# Tuning a minibinder against a hydrolase

The target is a hydrolase, or possibly one domain of it. The site is a largely helical surface, rich in acidic side chains and bordered by loops. The binder is a helical miniprotein of 76 residues.

Target sequence: MDYFMIEENAVNRLVKEWNTYGQIVVAYDFDNTVYDYHKEGHDYSEVIELIHELDEAGAYLMVYTARPNTELYKVRNYLKENMIPFDSINKMPDFLPFTENKKLYYNILLDDRAGLESAVNILRKVLTKI

Starting binder: NARRRFRRFLAELWRFMLALRRLADALKKAGDPGAEAKLQAAVEAYEKKHGVPNYTPEMKRVFKENVERFFAEFRQ

The two are predicted to dock like this:
């Protein structure tokens, strides 16, 4: 089986990165990850609880949203009103080198279209080992 | 440090407000005539347990805003 298809290897890499650099960058999406975009009554409390645990542990939390820049104030206001922690929105930490590319750097992503259950399981295991 | 204290405060408050909303939903479903009084008692217990009067001004403001918004929504 390919090395990065094995969950424990992904967990161990994140733990190593965290211990080496003092933190990791966790990106999380807004719509349908922490916000009920379609108003369907979905529960996001499990992901938000994990985001709080990551914040308390000292991870860098980058909101990574496809919303246009003109709407980012709404994203910021919602997160603040609902006590969902973040360090930046669509902006890499200042301590990482600038990149000319549109893709931003992160160590792991929480996104409903990116295998959310797997990322949650990985991060929960990381938190037990750091 | 102050940043770590504030993050812990936010996590604790978020968990409490989630529990409070779930309790409010259960009390409304049950038609409990004492629902608001029970929710107020839960807030008072939280204030005592966590020493809310000793919070920083920002923590007090955030706490007050969330509790006030909760009851405004509950009464509607």
């Amino acid at each position: 089986m390919d090395y990065f298809m094995i969950e424990e290897n992904a967990v161990n890499r994140l733990v190593k990165e965290w211990n080496t650099y003092g933190q990791i960058v966790v990106a999380y999406d807004f719509d349908n990850t922490v916000y009920d975009y379609h108003k369907e009554g979905h529960d996001y409390s499990e992901v938000i609880e994990l985001i709080h645990e990551l914040d308390e542990a000292g991870a860098y939390l980058m909101v990574y949203t496809a919303r246009p820049n003109t709407e980012l104030y709404k994203v910021r206001n919602y997160l603040k009103e609902n006590m969902i922690p973040f360090d930046s929105i669509n902006k890499m930490p200042d301590f990482l080198p600038f990149t000319e590319n549109k893709k931003l750097y992160y160590n792991i992503l929480l996104d409903d279209r990116a295998g959310l259950e797997s990322a949650v399981n990985i991060l929960r295991k990381v938190l037990t080992k750091i | 440090n102050a940043r770590r204290r504030f993050r812990r405060f936010l996590a604790e408050l978020w968990r409490f407000m989630l529990a409070l909303r779930r309790l409010a939903d259960a009390l409304k479903k049950a038609g409990d005539p004492g629902a608001e009084a029970k929710l107020q008692a839960a807030v008072e217990a939280y204030e005592k347990k966590h020493g809310v009067p000793n919070y920083t001004p920002e923590m007090k403001r955030v706490f007050k805003e969330n509790v006030e918004r909760f009851f405004a929504e509950f009464r509607q």

Every structure and outcome here comes from computation, and none has been checked by experiment.

On the target, the site includes Ser45, Ile48, Glu49, His52, Asp55, Glu56, Glu81 and Asn82 in helices, and Asp43 and Met83 in loops. The binder approaches mainly with helix 1, with some help from helix 3. Each step mutates the baseline, the best design so far, and is compared with it.

## 1. R22L

R22L is predicted to be severely damaging. In the baseline, Arg22 on binder helix 1 forms a salt bridge with target Asp43 and a hydrogen bond with target Ser45. Leucine can make neither, and the variant cannot be placed reliably on the target. This edge of the site seems to need a polar partner.

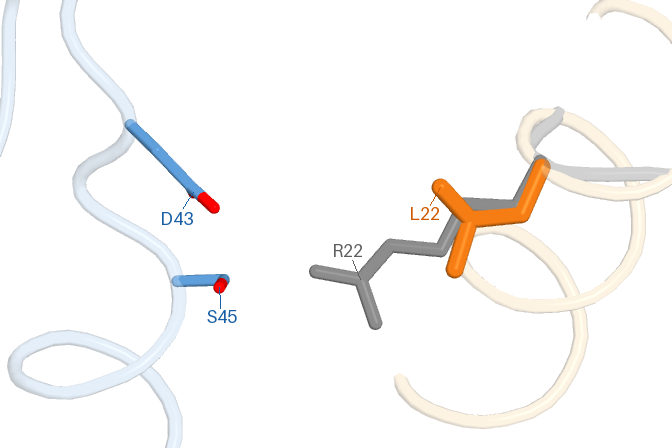
R22L near target Asp43 and Ser45, with the variant overlaid on the earlier pose; in the close-ups, old side chains are gray, new ones orange and target residues blue. Each close-up shows one of several predicted models, with close polar atoms joined by dashes; the discussion ignores those that don't recur across predictions.

## 2. P33K

P33K is predicted to be tolerated, with no real gain. Position 33 lies in a binder loop, where neither proline nor lysine keeps contact with the target. The added charge has no partner, and the baseline stays.

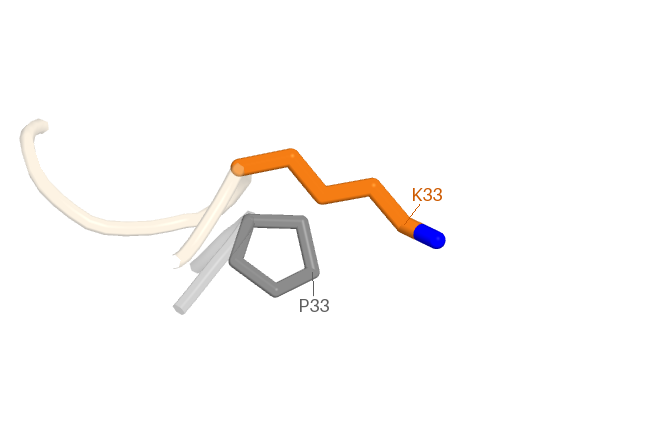
P33K, with no target residue close enough to draw.

## 3. R3Y

With R3Y, predicted affinity increases. Arg3, near the start of binder helix 1, forms a salt bridge with target Asp87, whereas tyrosine makes a hydrogen bond to the same residue. A positive charge is apparently unnecessary here, although the contacts do not show why the neutral partner does better. R3Y joins the baseline.

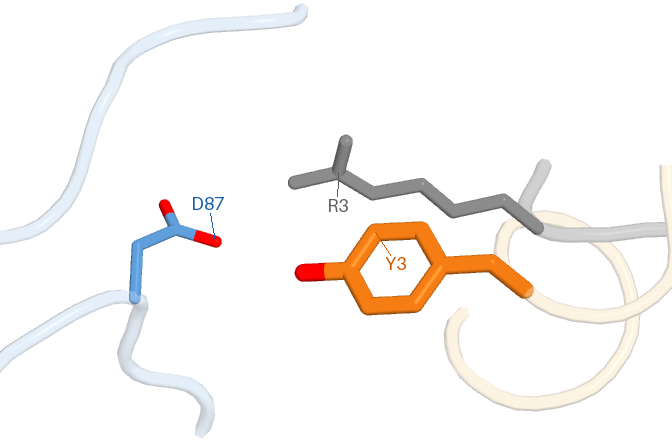
R3Y beside target Asp87.

## 4. L10I+N66D+R69K

L10I+N66D+R69K scores far below the baseline. Binder Leu10 on helix 1 and Asn66 on helix 3 both rest against target Met83, while binder Arg69 grazes target Glu81. The variant has no dependable binding arrangement. Aspartate brings negative charge toward an acidic surface, and isoleucine reshapes a packing contact, but no single mutation can be blamed.

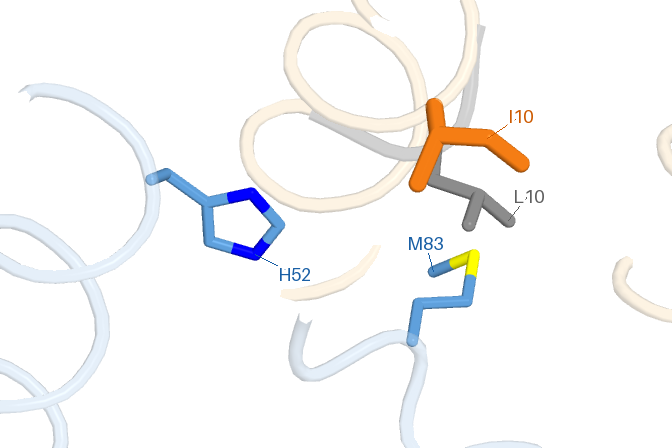
L10I with target His52 and Met83.

## 5. H50N

The predicted effect of H50N is neutral. Neither histidine nor asparagine at this position on binder helix 2 engages the target steadily, so the swap is not kept.

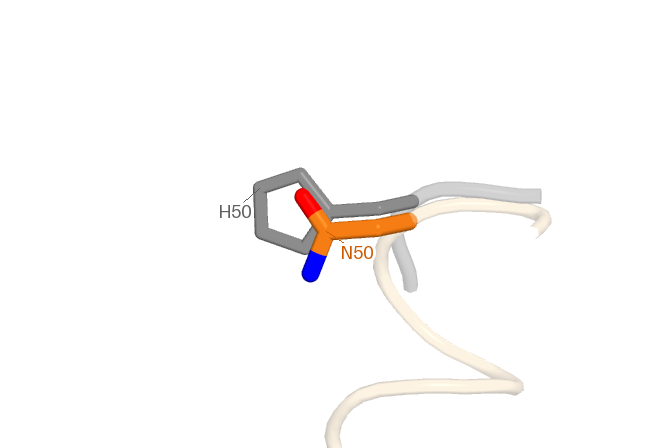
H50N, with no target residue within drawing range.

## 6. R22F

R22F is expected to reduce affinity sharply. In the current baseline, binder Arg22 hydrogen-bonds to target Ser45, while phenylalanine finds no lasting contact.

Elsewhere, binder Trp14 trades packing against target Glu49 for a hydrogen bond to it. Binder Asn66 gains a hydrogen bond to the backbone of target Glu81, and binder Arg69 gains one to target Asn82. New hydrogen bonds evidently do not guarantee a better design, and bulk appears to be no substitute for arginine's polar tip.

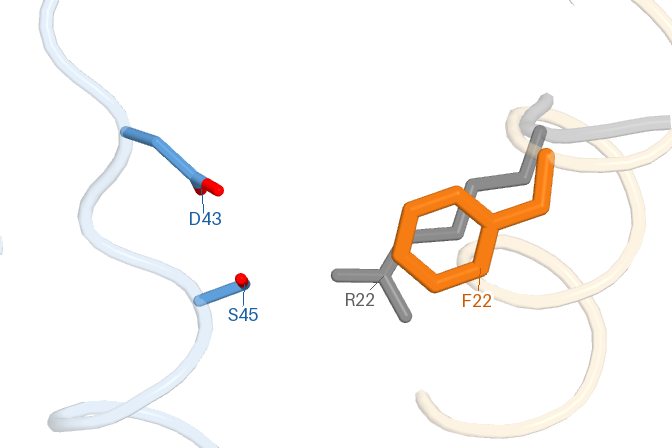
R22F near target Asp43 and Ser45.

## 7. L18V

Predicted affinity decreases steeply with L18V. Leu18 on binder helix 1 lies against target Ser45, and the shorter valine loses that contact. Binder Arg22, one helical turn away, also loses its hydrogen bond to Ser45. Leucine may help seat this end of the helix, and valine's lower helix propensity could add to the cost.

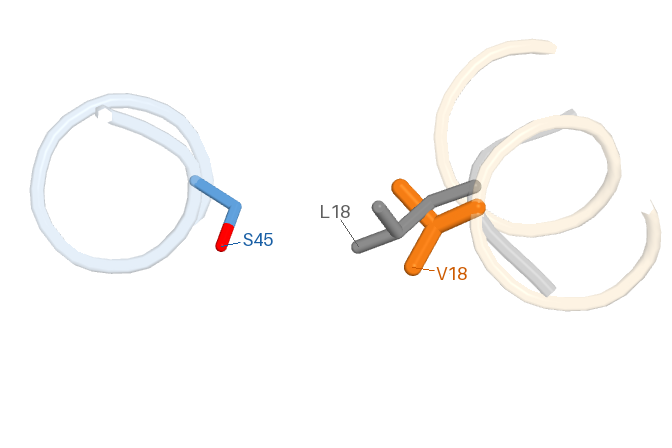
L18V next to target Ser45.

## 8. R7K+A42I+G51N

R7K+A42I+G51N is predicted to be advantageous. Arg7 on binder helix 1 forms salt bridges with target Asp55 and Asp87 and leans on target Pro85. Lysine concentrates on Asp55, keeping that salt bridge, hydrogen-bonding to its backbone, and nestling against it and neighboring Glu56.

Binder Leu10 also gains packing with target His52, and binder Ala11 with target Glu56, while binder Tyr3 loses its hydrogen bond to target Asp87. Together these changes suggest that the helix settles differently.

Binder positions 42, on helix 2, and 51, in a loop, make no steady target contact before or after. R7K is therefore the most direct explanation, but it is not tested alone. All three mutations are carried forward.

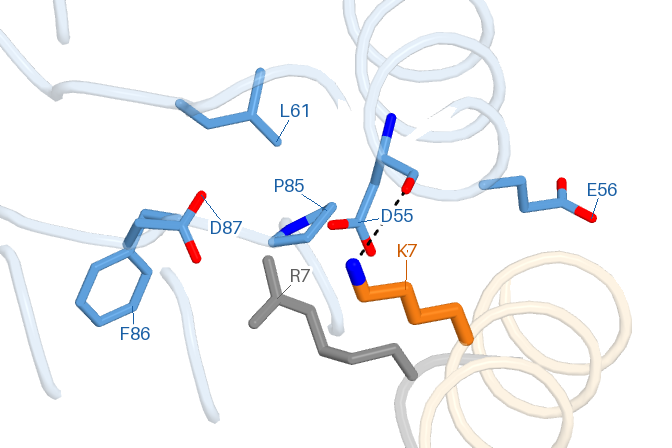
R7K among target Asp55, Glu56, Leu61, Pro85, Phe86 and Asp87.

## 9. R22L

R22L, now made in the updated baseline, again has a strongly negative predicted effect. Binder Arg22 here pairs with target Asp43 and hydrogen-bonds to target Ser45. With leucine, the placement of the binder becomes uncertain, so the intervening improvements have not made this arginine dispensable.

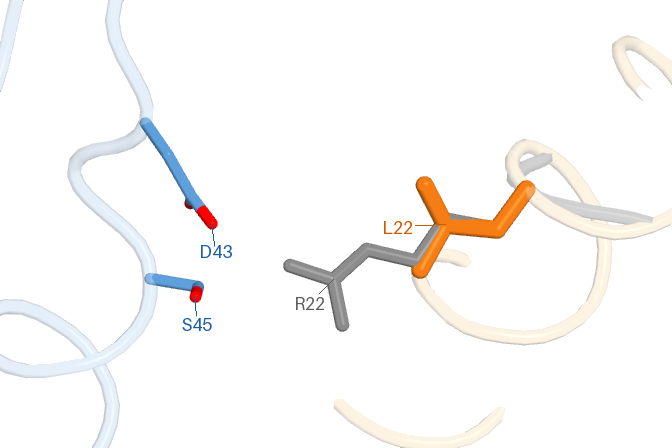
R22L near target Asp43 and Ser45, with the variant superimposed on the earlier pose.

## 10. M17K

M17K scores level with the baseline. Met17 on binder helix 1 touches target Met83, and so does lysine, probably through the hydrocarbon stretch of its side chain. A long, flexible residue seems sufficient here, even a charged one. The baseline keeps methionine.

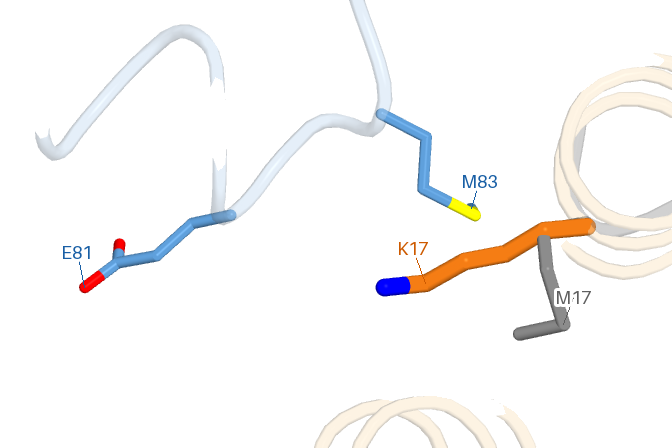
M17K with target Glu81 and Met83.

## 11. K7F

K7F is predicted to be highly damaging. Binder Lys7 supplies a salt bridge and a backbone hydrogen bond to target Asp55, as well as packing against target Asp55 and Glu56. Phenylalanine has no charge or hydrogen-bond donor on its ring, and no convincing complex emerges. This acidic patch appears to want a basic side chain.

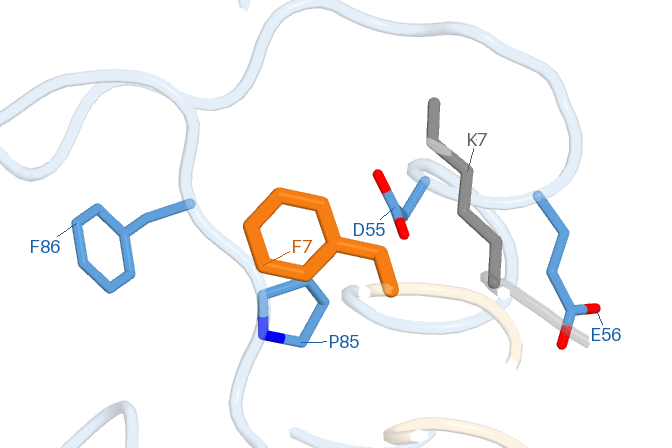
K7F near target Asp55, Glu56, Pro85 and Phe86.

## 12. W14V

W14V is expected to reduce affinity greatly. Trp14 sits in the middle of binder helix 1, spreading its rings across target Ser45, Ile48, Glu49, His52 and Met83. Valine is much too small to cover that surface, and the variant has no well-defined position on the target. The tryptophan probably serves as the central anchor.

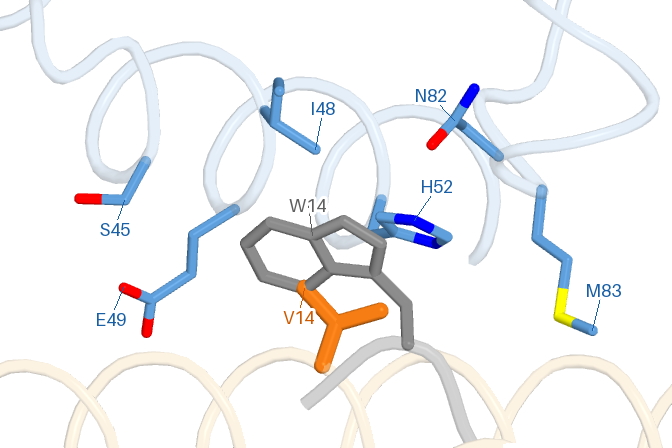
W14V surrounded by target Ser45, Ile48, Glu49, His52, Asn82 and Met83.

## 13. R22Q+N66H+R69K

R22Q+N66H+R69K scores below the baseline. Binder Gln22 keeps neither of arginine's links to target Asp43 and Ser45. On binder helix 3, His66 preserves the contact with target Met83, but Lys69 loses arginine's packing and backbone hydrogen bond with target Glu81. Binder Lys7 also slips away from target Glu56.

Both arginine replacements are shorter and may fail to reach their partners, though their separate costs are unknown.

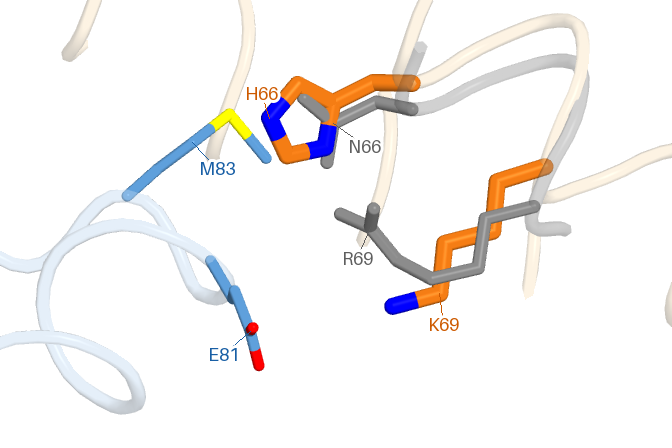
N66H and R69K beside target Glu81 and Met83.

## 14. K7Q+L13P+R22G

With K7Q+L13P+R22G, predicted affinity falls a long way. The mutations remove the charge that binder Lys7 offers target Asp55, the leucine at 13 that meets target Met83, and the arginine at 22 that reaches target Asp43 and Ser45. No trustworthy bound structure results. Proline and glycine also tend to destabilize helices, so helix 1 itself may suffer, and the causes cannot be separated.

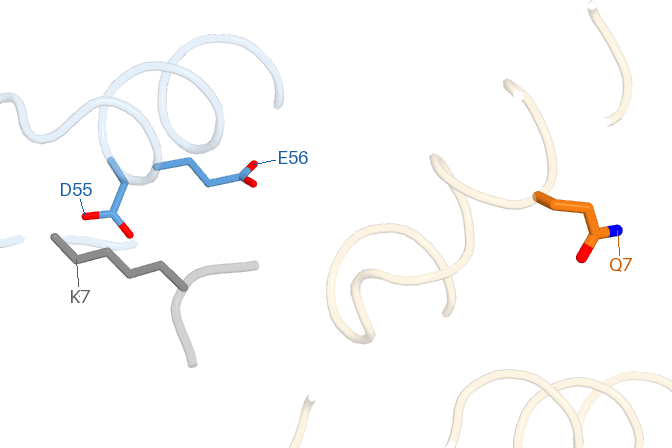
K7Q near target Asp55 and Glu56, with the variant overlaid on the earlier pose.

## 15. R8L+L13I+L18A

The predicted effect of R8L+L13I+L18A is strongly negative. On binder helix 1, Leu13 contacts target Met83, while Arg8 only brushes target Glu56 and Leu18 only brushes target Ser45. The variant's docking is unreliable. These modest contacts do not fully explain the loss, although shortening Leu18 is also costly in step 7.

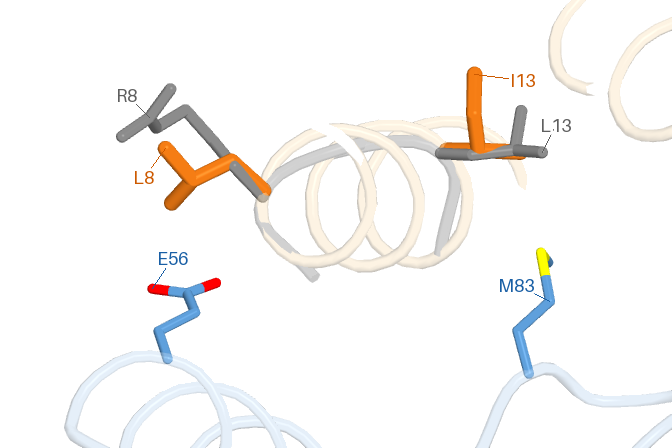
L13I and R8L with target Glu56 and Met83.

## 16. A11Q+R15D+L18V

A11Q+R15D+L18V is expected to reduce affinity severely. On binder helix 1, Ala11 fits against target His52 and Glu56, Arg15 forms salt bridges with target Glu49 and Glu56, and Leu18 lightly touches target Ser45. The variant finds no clear way to sit on the target.

Aspartate would likely repel the glutamates, and glutamine may crowd the space alanine occupies. However, L18V alone is already very damaging in the step 7 prediction, so neither idea is established.

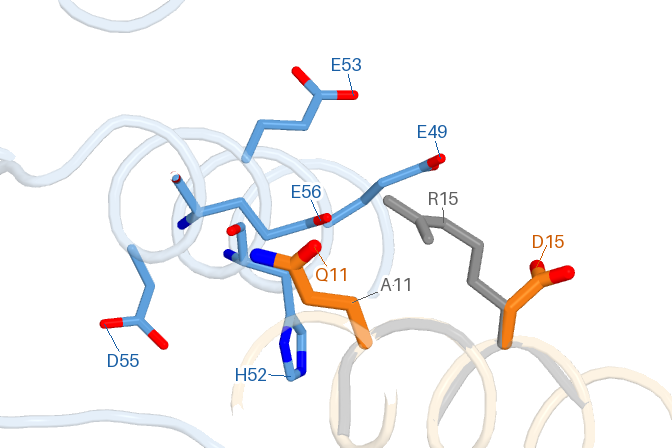
R15D and A11Q near target Glu49, His52, Glu53, Asp55 and Glu56, with the variant superimposed on the earlier pose.

## 17. N66Q

N66Q is expected to enhance affinity. Asn66 on binder helix 3 rests against target Met83. Glutamine keeps that contact and adds a hydrogen bond to the backbone of target Glu81. Its extra methylene plausibly puts the amide within easier reach of that backbone. N66Q enters the baseline.

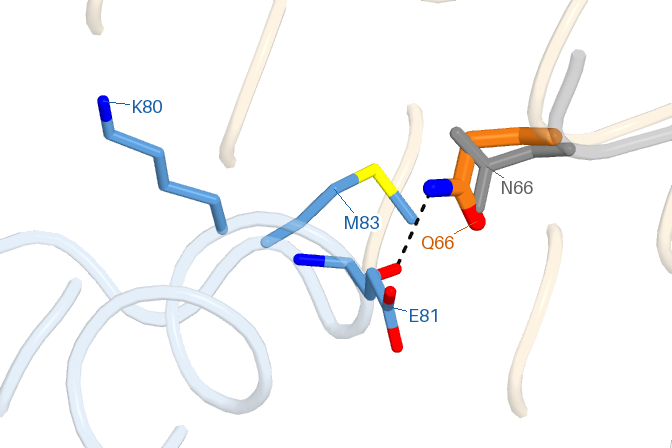
N66Q with target Lys80, Glu81 and Met83.

## The resulting design

The best design carries R3Y+R7K+A42I+G51N+N66Q. It scores far above the starting binder, and its interface is predicted with confidence.

Final binder: NAYRRFKRFLAELWRFMLALRRLADALKKAGDPGAEAKLQAIVEAYEKKHNVPNYTPEMKRVFKEQVERFFAEFRQ

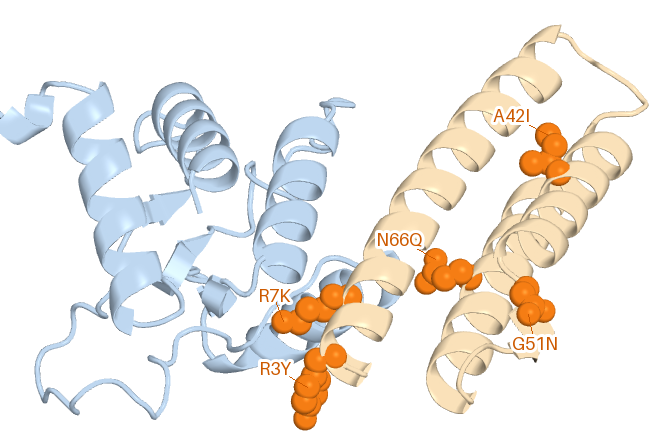
The final complex, with the target in pale blue, the binder in pale orange and side chains that differ from the start as orange spheres.

## What this target wants

The predictions favor a binder helix with a large aromatic anchor flanked by basic residues. Binder Trp14 covers the center of the site. Binder Lys7 pairs with target Asp55, binder Arg15 with target Glu49 and Glu56, and binder Arg22 with target Asp43 and Ser45. Single mutations support the roles of positions 7, 14 and 22, while the case for Arg15 rests mainly on its contacts.

Close packing completes the modelled interface. Binder Leu10, Leu13 and Met17 gather around target Met83, with lysine also tolerated at 17. Binder Ala11 fits beside target His52 and Glu56, and position 18 favors leucine over valine near target Ser45. On binder helix 3, Gln66 and Arg69 provide long hydrogen-bond donors for the backbone of target Glu81. Tyrosine is favored at binder position 3, although it has no steady contact in the final complex.

The predictions argue against hydrophobic replacements at binder positions 7 and 22, and against shrinking 14 or 18. Less directly, they discourage acidic residues facing this acidic site and helix breakers in helix 1. The swaps tried at 33 and 50, away from the interface, bring no predicted benefit.